# Fitting a helical minibinder to an acidic surface with exposed nonpolar side chains

How can a binder cover exposed leucine and tryptophan side chains when carboxylates and backbone groups lie close by? Burying nonpolar surface is favorable, but polar groups that lose their water need new partners. This site on erythronolide synthase, modules 5 and 6, from the Mycobacterium ulcerans group, poses that problem.

Target sequence, possibly a single domain: MMGAGLSNIDSGELDERQLADWLIGKVGLYLNMSPGSVDVDLPLPECGIDSAMSLSLCADLQREHGIEADATIVWDYPTIRAMAAHLMSGEF

Starting minibinder, 87 residues: PLETARELLRILERPDLTREEFRETTKKHMAILFEMRKEAMPGRAAEIEAVKDARIEQFIEEFAQNRNAELVEAARNQVRVLIRRLQ

All structures and effects on binding are computed, not measured. Each step compares a variant with the parent, the best design so far. Mutations are always in the binder, and target residues are identified as such.

## Step 1: F34Y + A75L + R85E

F34 rests against target W75, A75 has no steady partner, and R85 forms a salt bridge with target D70. What happens when all three change?

Prediction: The variant is predicted to bind worse, and no reliable pose emerges. Repulsion between E85 and target D70 is plausible, but the mutations are not separated.

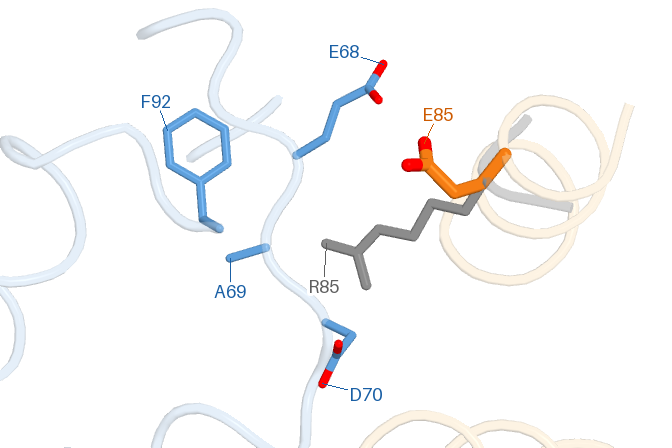
R85E overlaid on the parent's pose, with the old side chain gray, the new one orange, and target E68, A69, D70 and F92 blue. Throughout, dashed lines are the polar contacts of just the one model drawn; the text follows the consensus of the predictions, so the two can differ.

## Step 2: R55L

R55, on helix 3, lies against target W75. How does leucine compare?

Prediction: Binding is predicted to be worse, with no dependable pose. Arginine may offer the ring a cation–π interaction that leucine cannot.

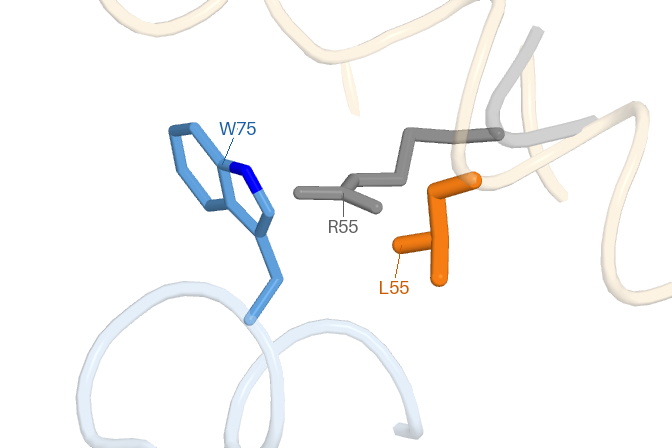
R55L beside target W75.

## Step 3: F59T

F59 touches target S51, A71 and W75. What does a small polar side chain do here?

Prediction: This variant is predicted to bind far better and becomes the parent. T59 contacts and hydrogen-bonds to target S51. That bond may help, as may relief from crowding by the ring.

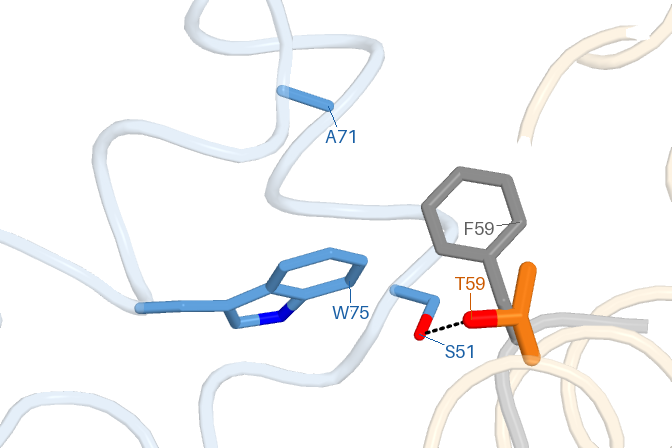
F59T with target S51, A71 and W75.

## Step 4: I60A + F63I

I60 makes no lasting target contact, while F63 covers target S51, A52 and L55. What follows from shrinking both?

Prediction: Better binding is predicted, and both mutations carry forward. I63 retains target S51 and L55, and A60 stays off the interface. Isoleucine may fit more comfortably, though either mutation could be responsible.

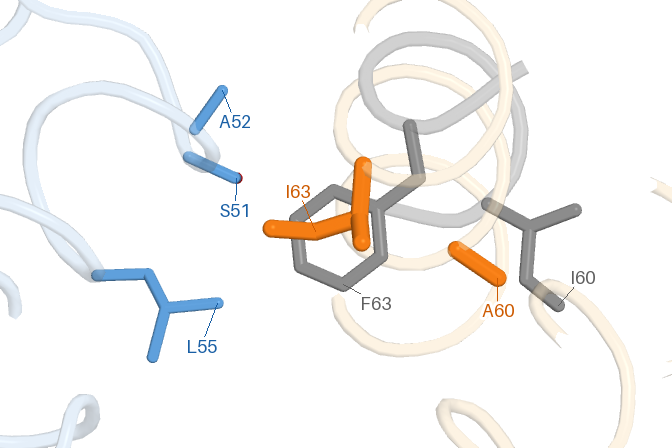
I60A + F63I with target S51, A52 and L55.

## Step 5: I63K

I63 sits against target S51 and L55. What if it becomes lysine?

Prediction: The variant is predicted to bind far worse and cannot be placed with confidence. Burying a charge beside leucine is probably costly.

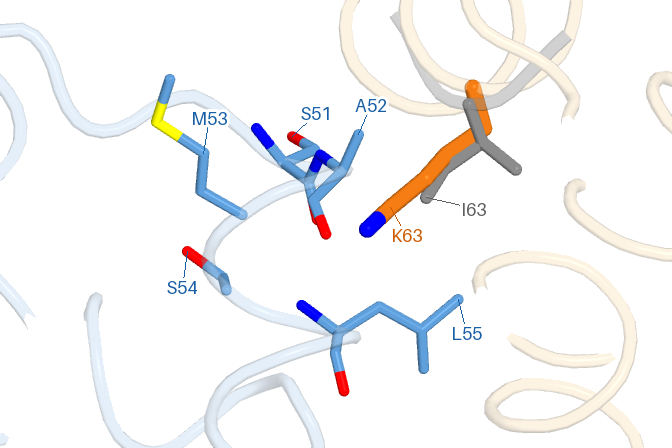
I63K overlaid on the parent's pose, near target S51, A52 and L55.

## Step 6: V81L

V81, on helix 4, contacts target E68. Does a longer side chain matter?

Prediction: Leucine is predicted to bind better and joins the parent. It reaches target D70 as well as E68, probably covering more of their nonpolar atoms.

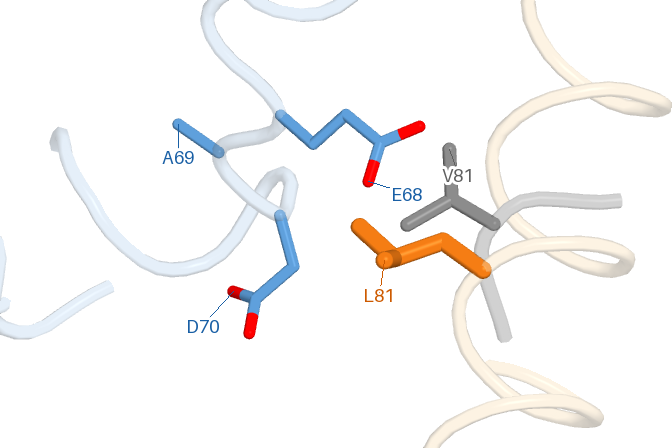
V81L with target E68, A69 and D70.

## Step 7: A31E + R55M + A75V

A31 has no regular partner, R55 meets target W75, and A75 grazes target L55. How does this combination fare?

Prediction: Far worse binding is predicted. The mutated positions keep similar contacts, while binder N66 loses target A52. Removing arginine may contribute, as in step 2, but the contacts hardly explain so large a drop.

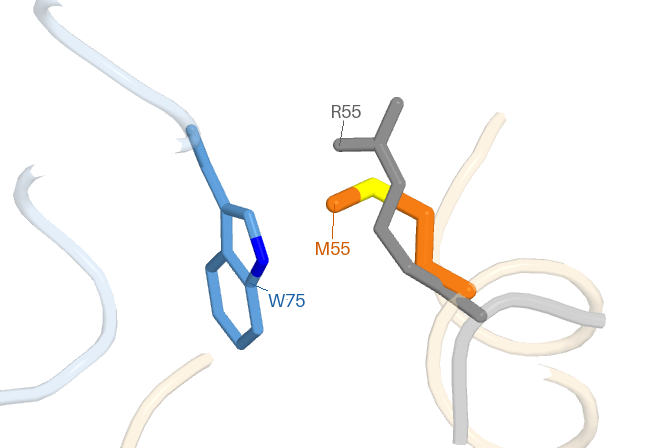
R55M beside target W75.

## Step 8: L71T

L71 spans target A52 and L55. What does threonine change?

Prediction: The variant is predicted to bind far worse. T71 only brushes target L55, and binder T59 loses its hydrogen bond to target S51. Leucine's nonpolar reach apparently helps seat the binder.

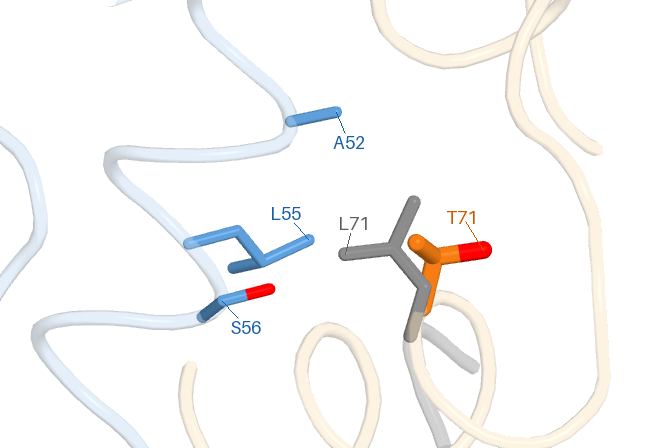
L71T with target A52, L55 and S56.

## Step 9: A75I

A75 scarcely reaches target L55. What comes of enlarging it?

Prediction: Predicted binding is worse. I75 now contacts target L55, and helix 2 gains contacts with target D70 and D76, but binder A74 loses target L55. A rigid, β-branched side chain may disturb its neighbor's fit.

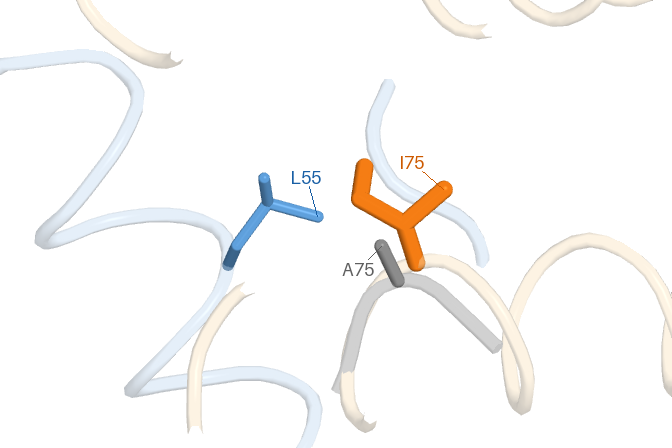
A75I beside target L55.

## Step 10: F34L + T59A + A75M

F34 touches target W75, T59 hydrogen-bonds to target S51, and A75 skims target L55. What is the net effect of replacing them?

Prediction: The combination is predicted to bind better and becomes the parent. Binder L34 and A59 contact target W75, and M75 meets target L55. Binder I63 gains target A52 and binder L33 gains target D70, while R37 leaves target T72. No single mutation can be credited, but threonine's hydrogen bond appears dispensable here.

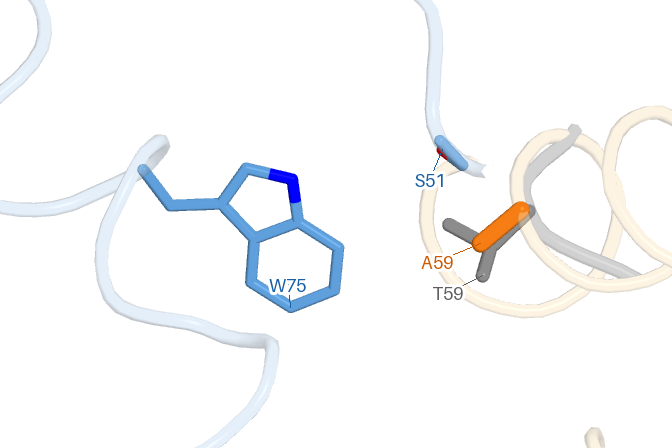
T59A with target S51 and W75.

## Step 11: Q78L

Q78 contacts target L55, D70 and A71 and hydrogen-bonds to the backbone of target A69 and A71. How does a nonpolar replacement do?

Prediction: It is predicted to bind worse. L78 touches target L55 and C58 but cannot make the hydrogen bonds, probably leaving the target backbone unsatisfied.

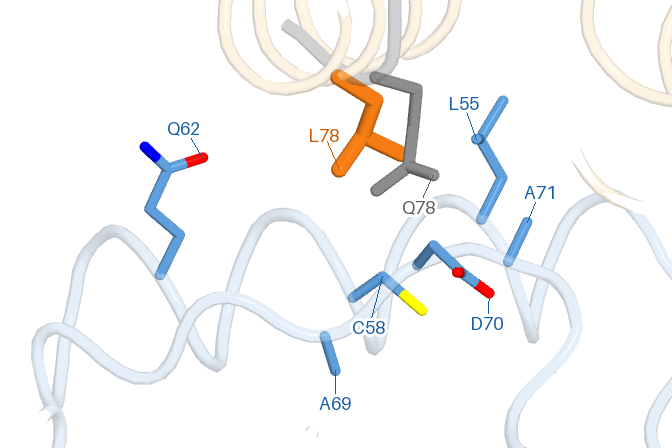
Q78L with target L55, C58, A69, D70 and A71.

## Step 12: E62R + L81K

E62 touches target D50 and hydrogen-bonds to target S51, while L81 lies against target E68. What do positive charges bring?

Prediction: Binding is predicted to be about the same, so the parent stays. R62 forms a salt bridge with target D50, and K81 with target D70. These gains may be offset by the lost hydrogen bonds to target S51.

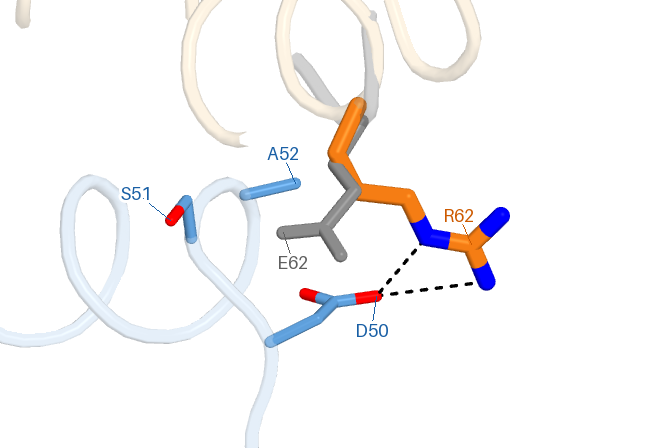
E62R with target D50, S51 and A52.

## Step 13: R37E + L71T

R37 pairs with the charge of target D76, and L71 covers target A52 and L55. What happens when both are replaced?

Prediction: The variant is predicted to bind far worse, in a different pose. E37 now meets target D50, S51 and W75, and T71 grazes target R63. L71T was already damaging in step 8, so the charge reversal's share is unclear.

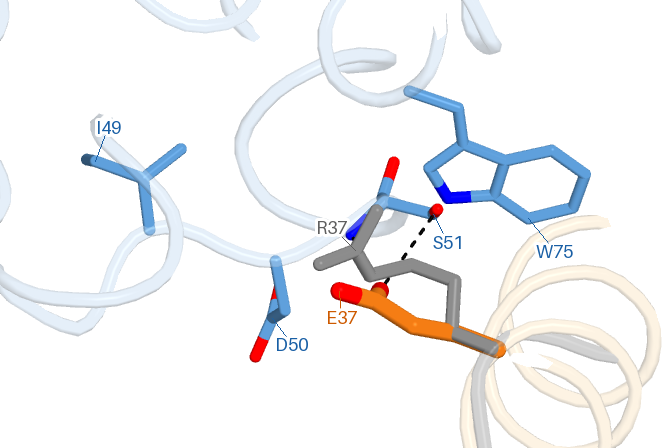
R37E with the parent overlaid on the variant's pose, near target D50, S51 and W75.

## Step 14: Q78K + R85Q

Q78 bonds to the backbone of target A69 and A71. R85 engages the backbone of target E68 and the charge of target D70. How do other polar residues compare?

Prediction: Together they are predicted to bind far worse. K78 keeps only the bond to target A69, and Q85 has no stable contact. This loop probably requires particular geometry and charge, beyond mere polarity.

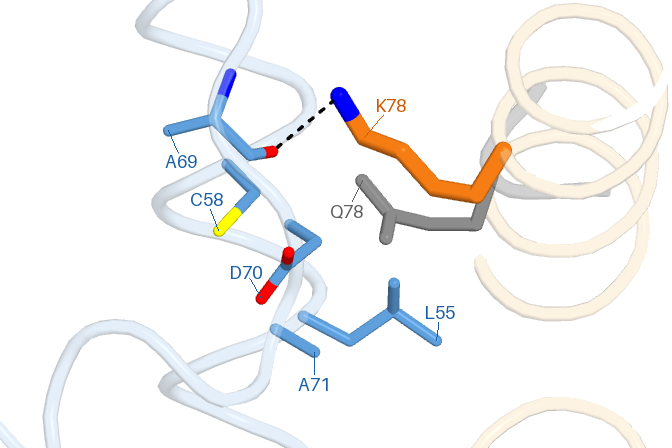
Q78K with target L55, A69, D70 and A71.

## Step 15: L33K

L33 rests on target D70 and T72. What does lysine do in its place?

Prediction: Predicted binding is essentially unchanged, and the mutation is not kept. K33 forms a salt bridge with target D70 but leaves target T72, apparently an even trade.

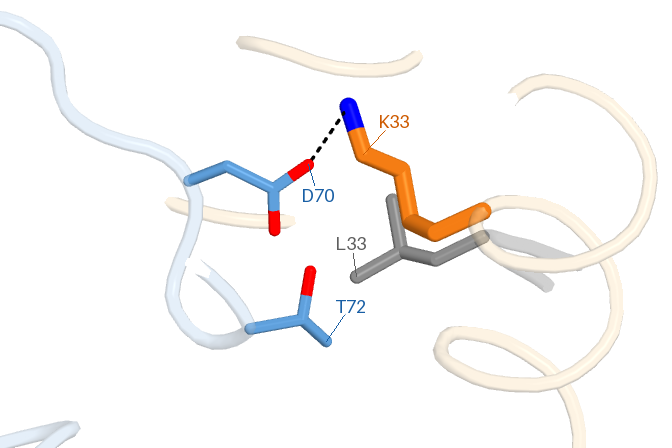
L33K with target D70 and T72.

## Step 16: L34I + I63S + R85Y

L34 contacts target W75, I63 covers target S51, A52 and L55, and R85 engages target E68 and D70. What results from changing all three?

Prediction: Binding is predicted to be far worse, with no trustworthy pose. Losing nonpolar bulk at 63 and charge at 85 could both matter, and L34I may contribute.

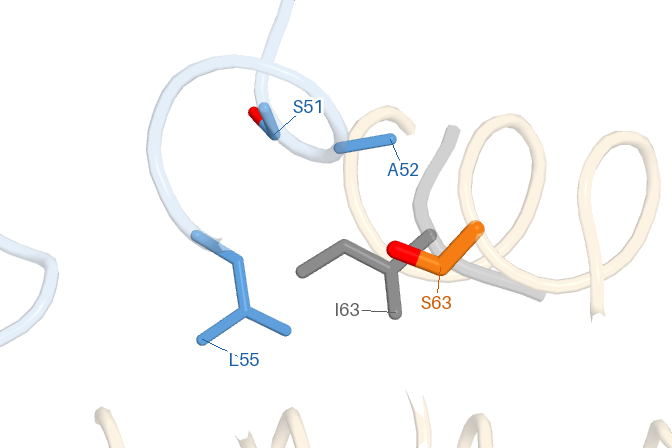
I63S overlaid on the parent's pose, near target S51, A52 and L55.

## Step 17: R37H

R37 makes a salt bridge with target D76. How does histidine compare?

Prediction: It is predicted to bind about as well, and the parent is retained. H37 hydrogen-bonds to target D76 and touches target T72, which may compensate for the salt bridge.

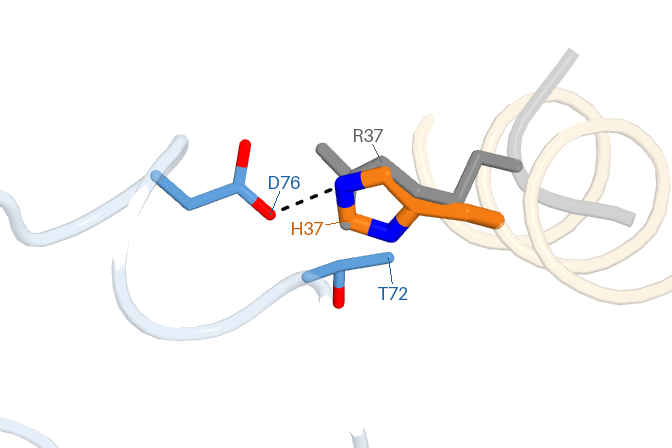
R37H with target T72 and D76.

## Step 18: L33W + A59H + I63Y

L33 meets target D70 and T72, binder A59 touches target W75, and I63 contacts target S51, A52 and L55. What is the effect of rings at all three?

Prediction: The variant is predicted to bind far worse. W33 and Y63 keep the same partners, and H59 hydrogen-bonds to target S51 and W75, so the contacts do not explain the drop. Crowding would be consistent with steps 3 and 4.

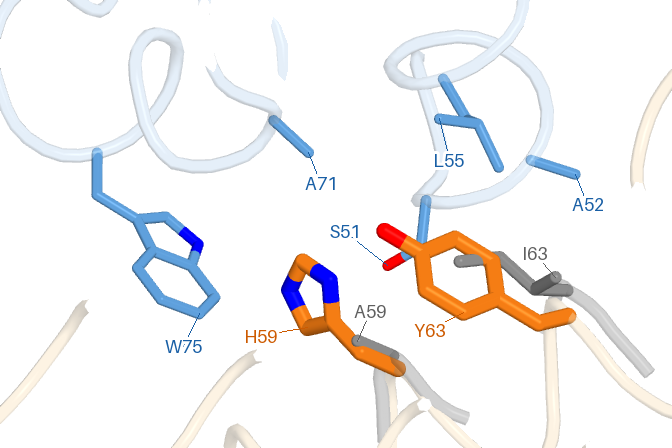
A59H + I63Y with target S51, A52, L55, A71 and W75.

## What this target wants from a binder

The best design is the step 10 variant, which differs from the start by F34L + F59A + I60A + F63I + A75M + V81L. It is predicted to bind far better than the start, with a confidently modelled interface.

Final sequence: PLETARELLRILERPDLTREEFRETTKKHMAILLEMRKEAMPGRAAEIEAVKDARIEQAAEEIAQNRNAELVEAMRNQVRLLIRRLQ

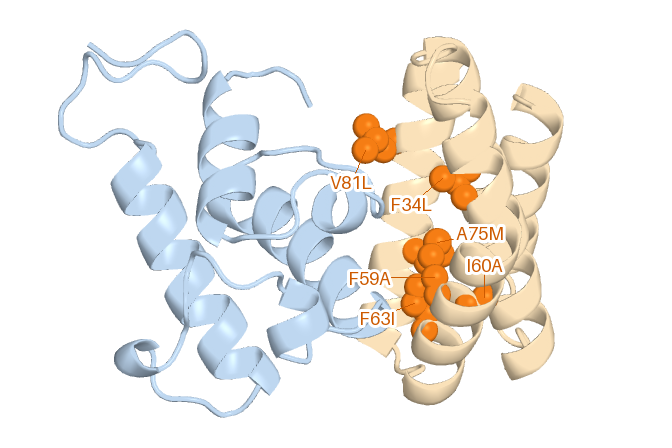
The final complex, with the target pale blue, the binder pale orange, and side chains that differ from the start as orange spheres.

Around target A52 and L55, the predictions favor aliphatic side chains: binder I63 and L71, with methionine accommodated at 75. Around target W75, they favor arginine at binder position 55 and a small residue at 59, with leucine accepted at 34.

Along the target loop from E68 to A71, they favor binder Q78 for backbone hydrogen bonds and L81 for packing, alongside salt bridges from R84 and R85. Binder positions 33, 37 and 62 tolerate some alternatives, although added salt bridges bring no net predicted gain.

The predictions argue against rings at 59, lysine at 63, threonine at 71, isoleucine at 75 and leucine at 55 or 78. Less directly, they also argue against removing the positive charge at 85.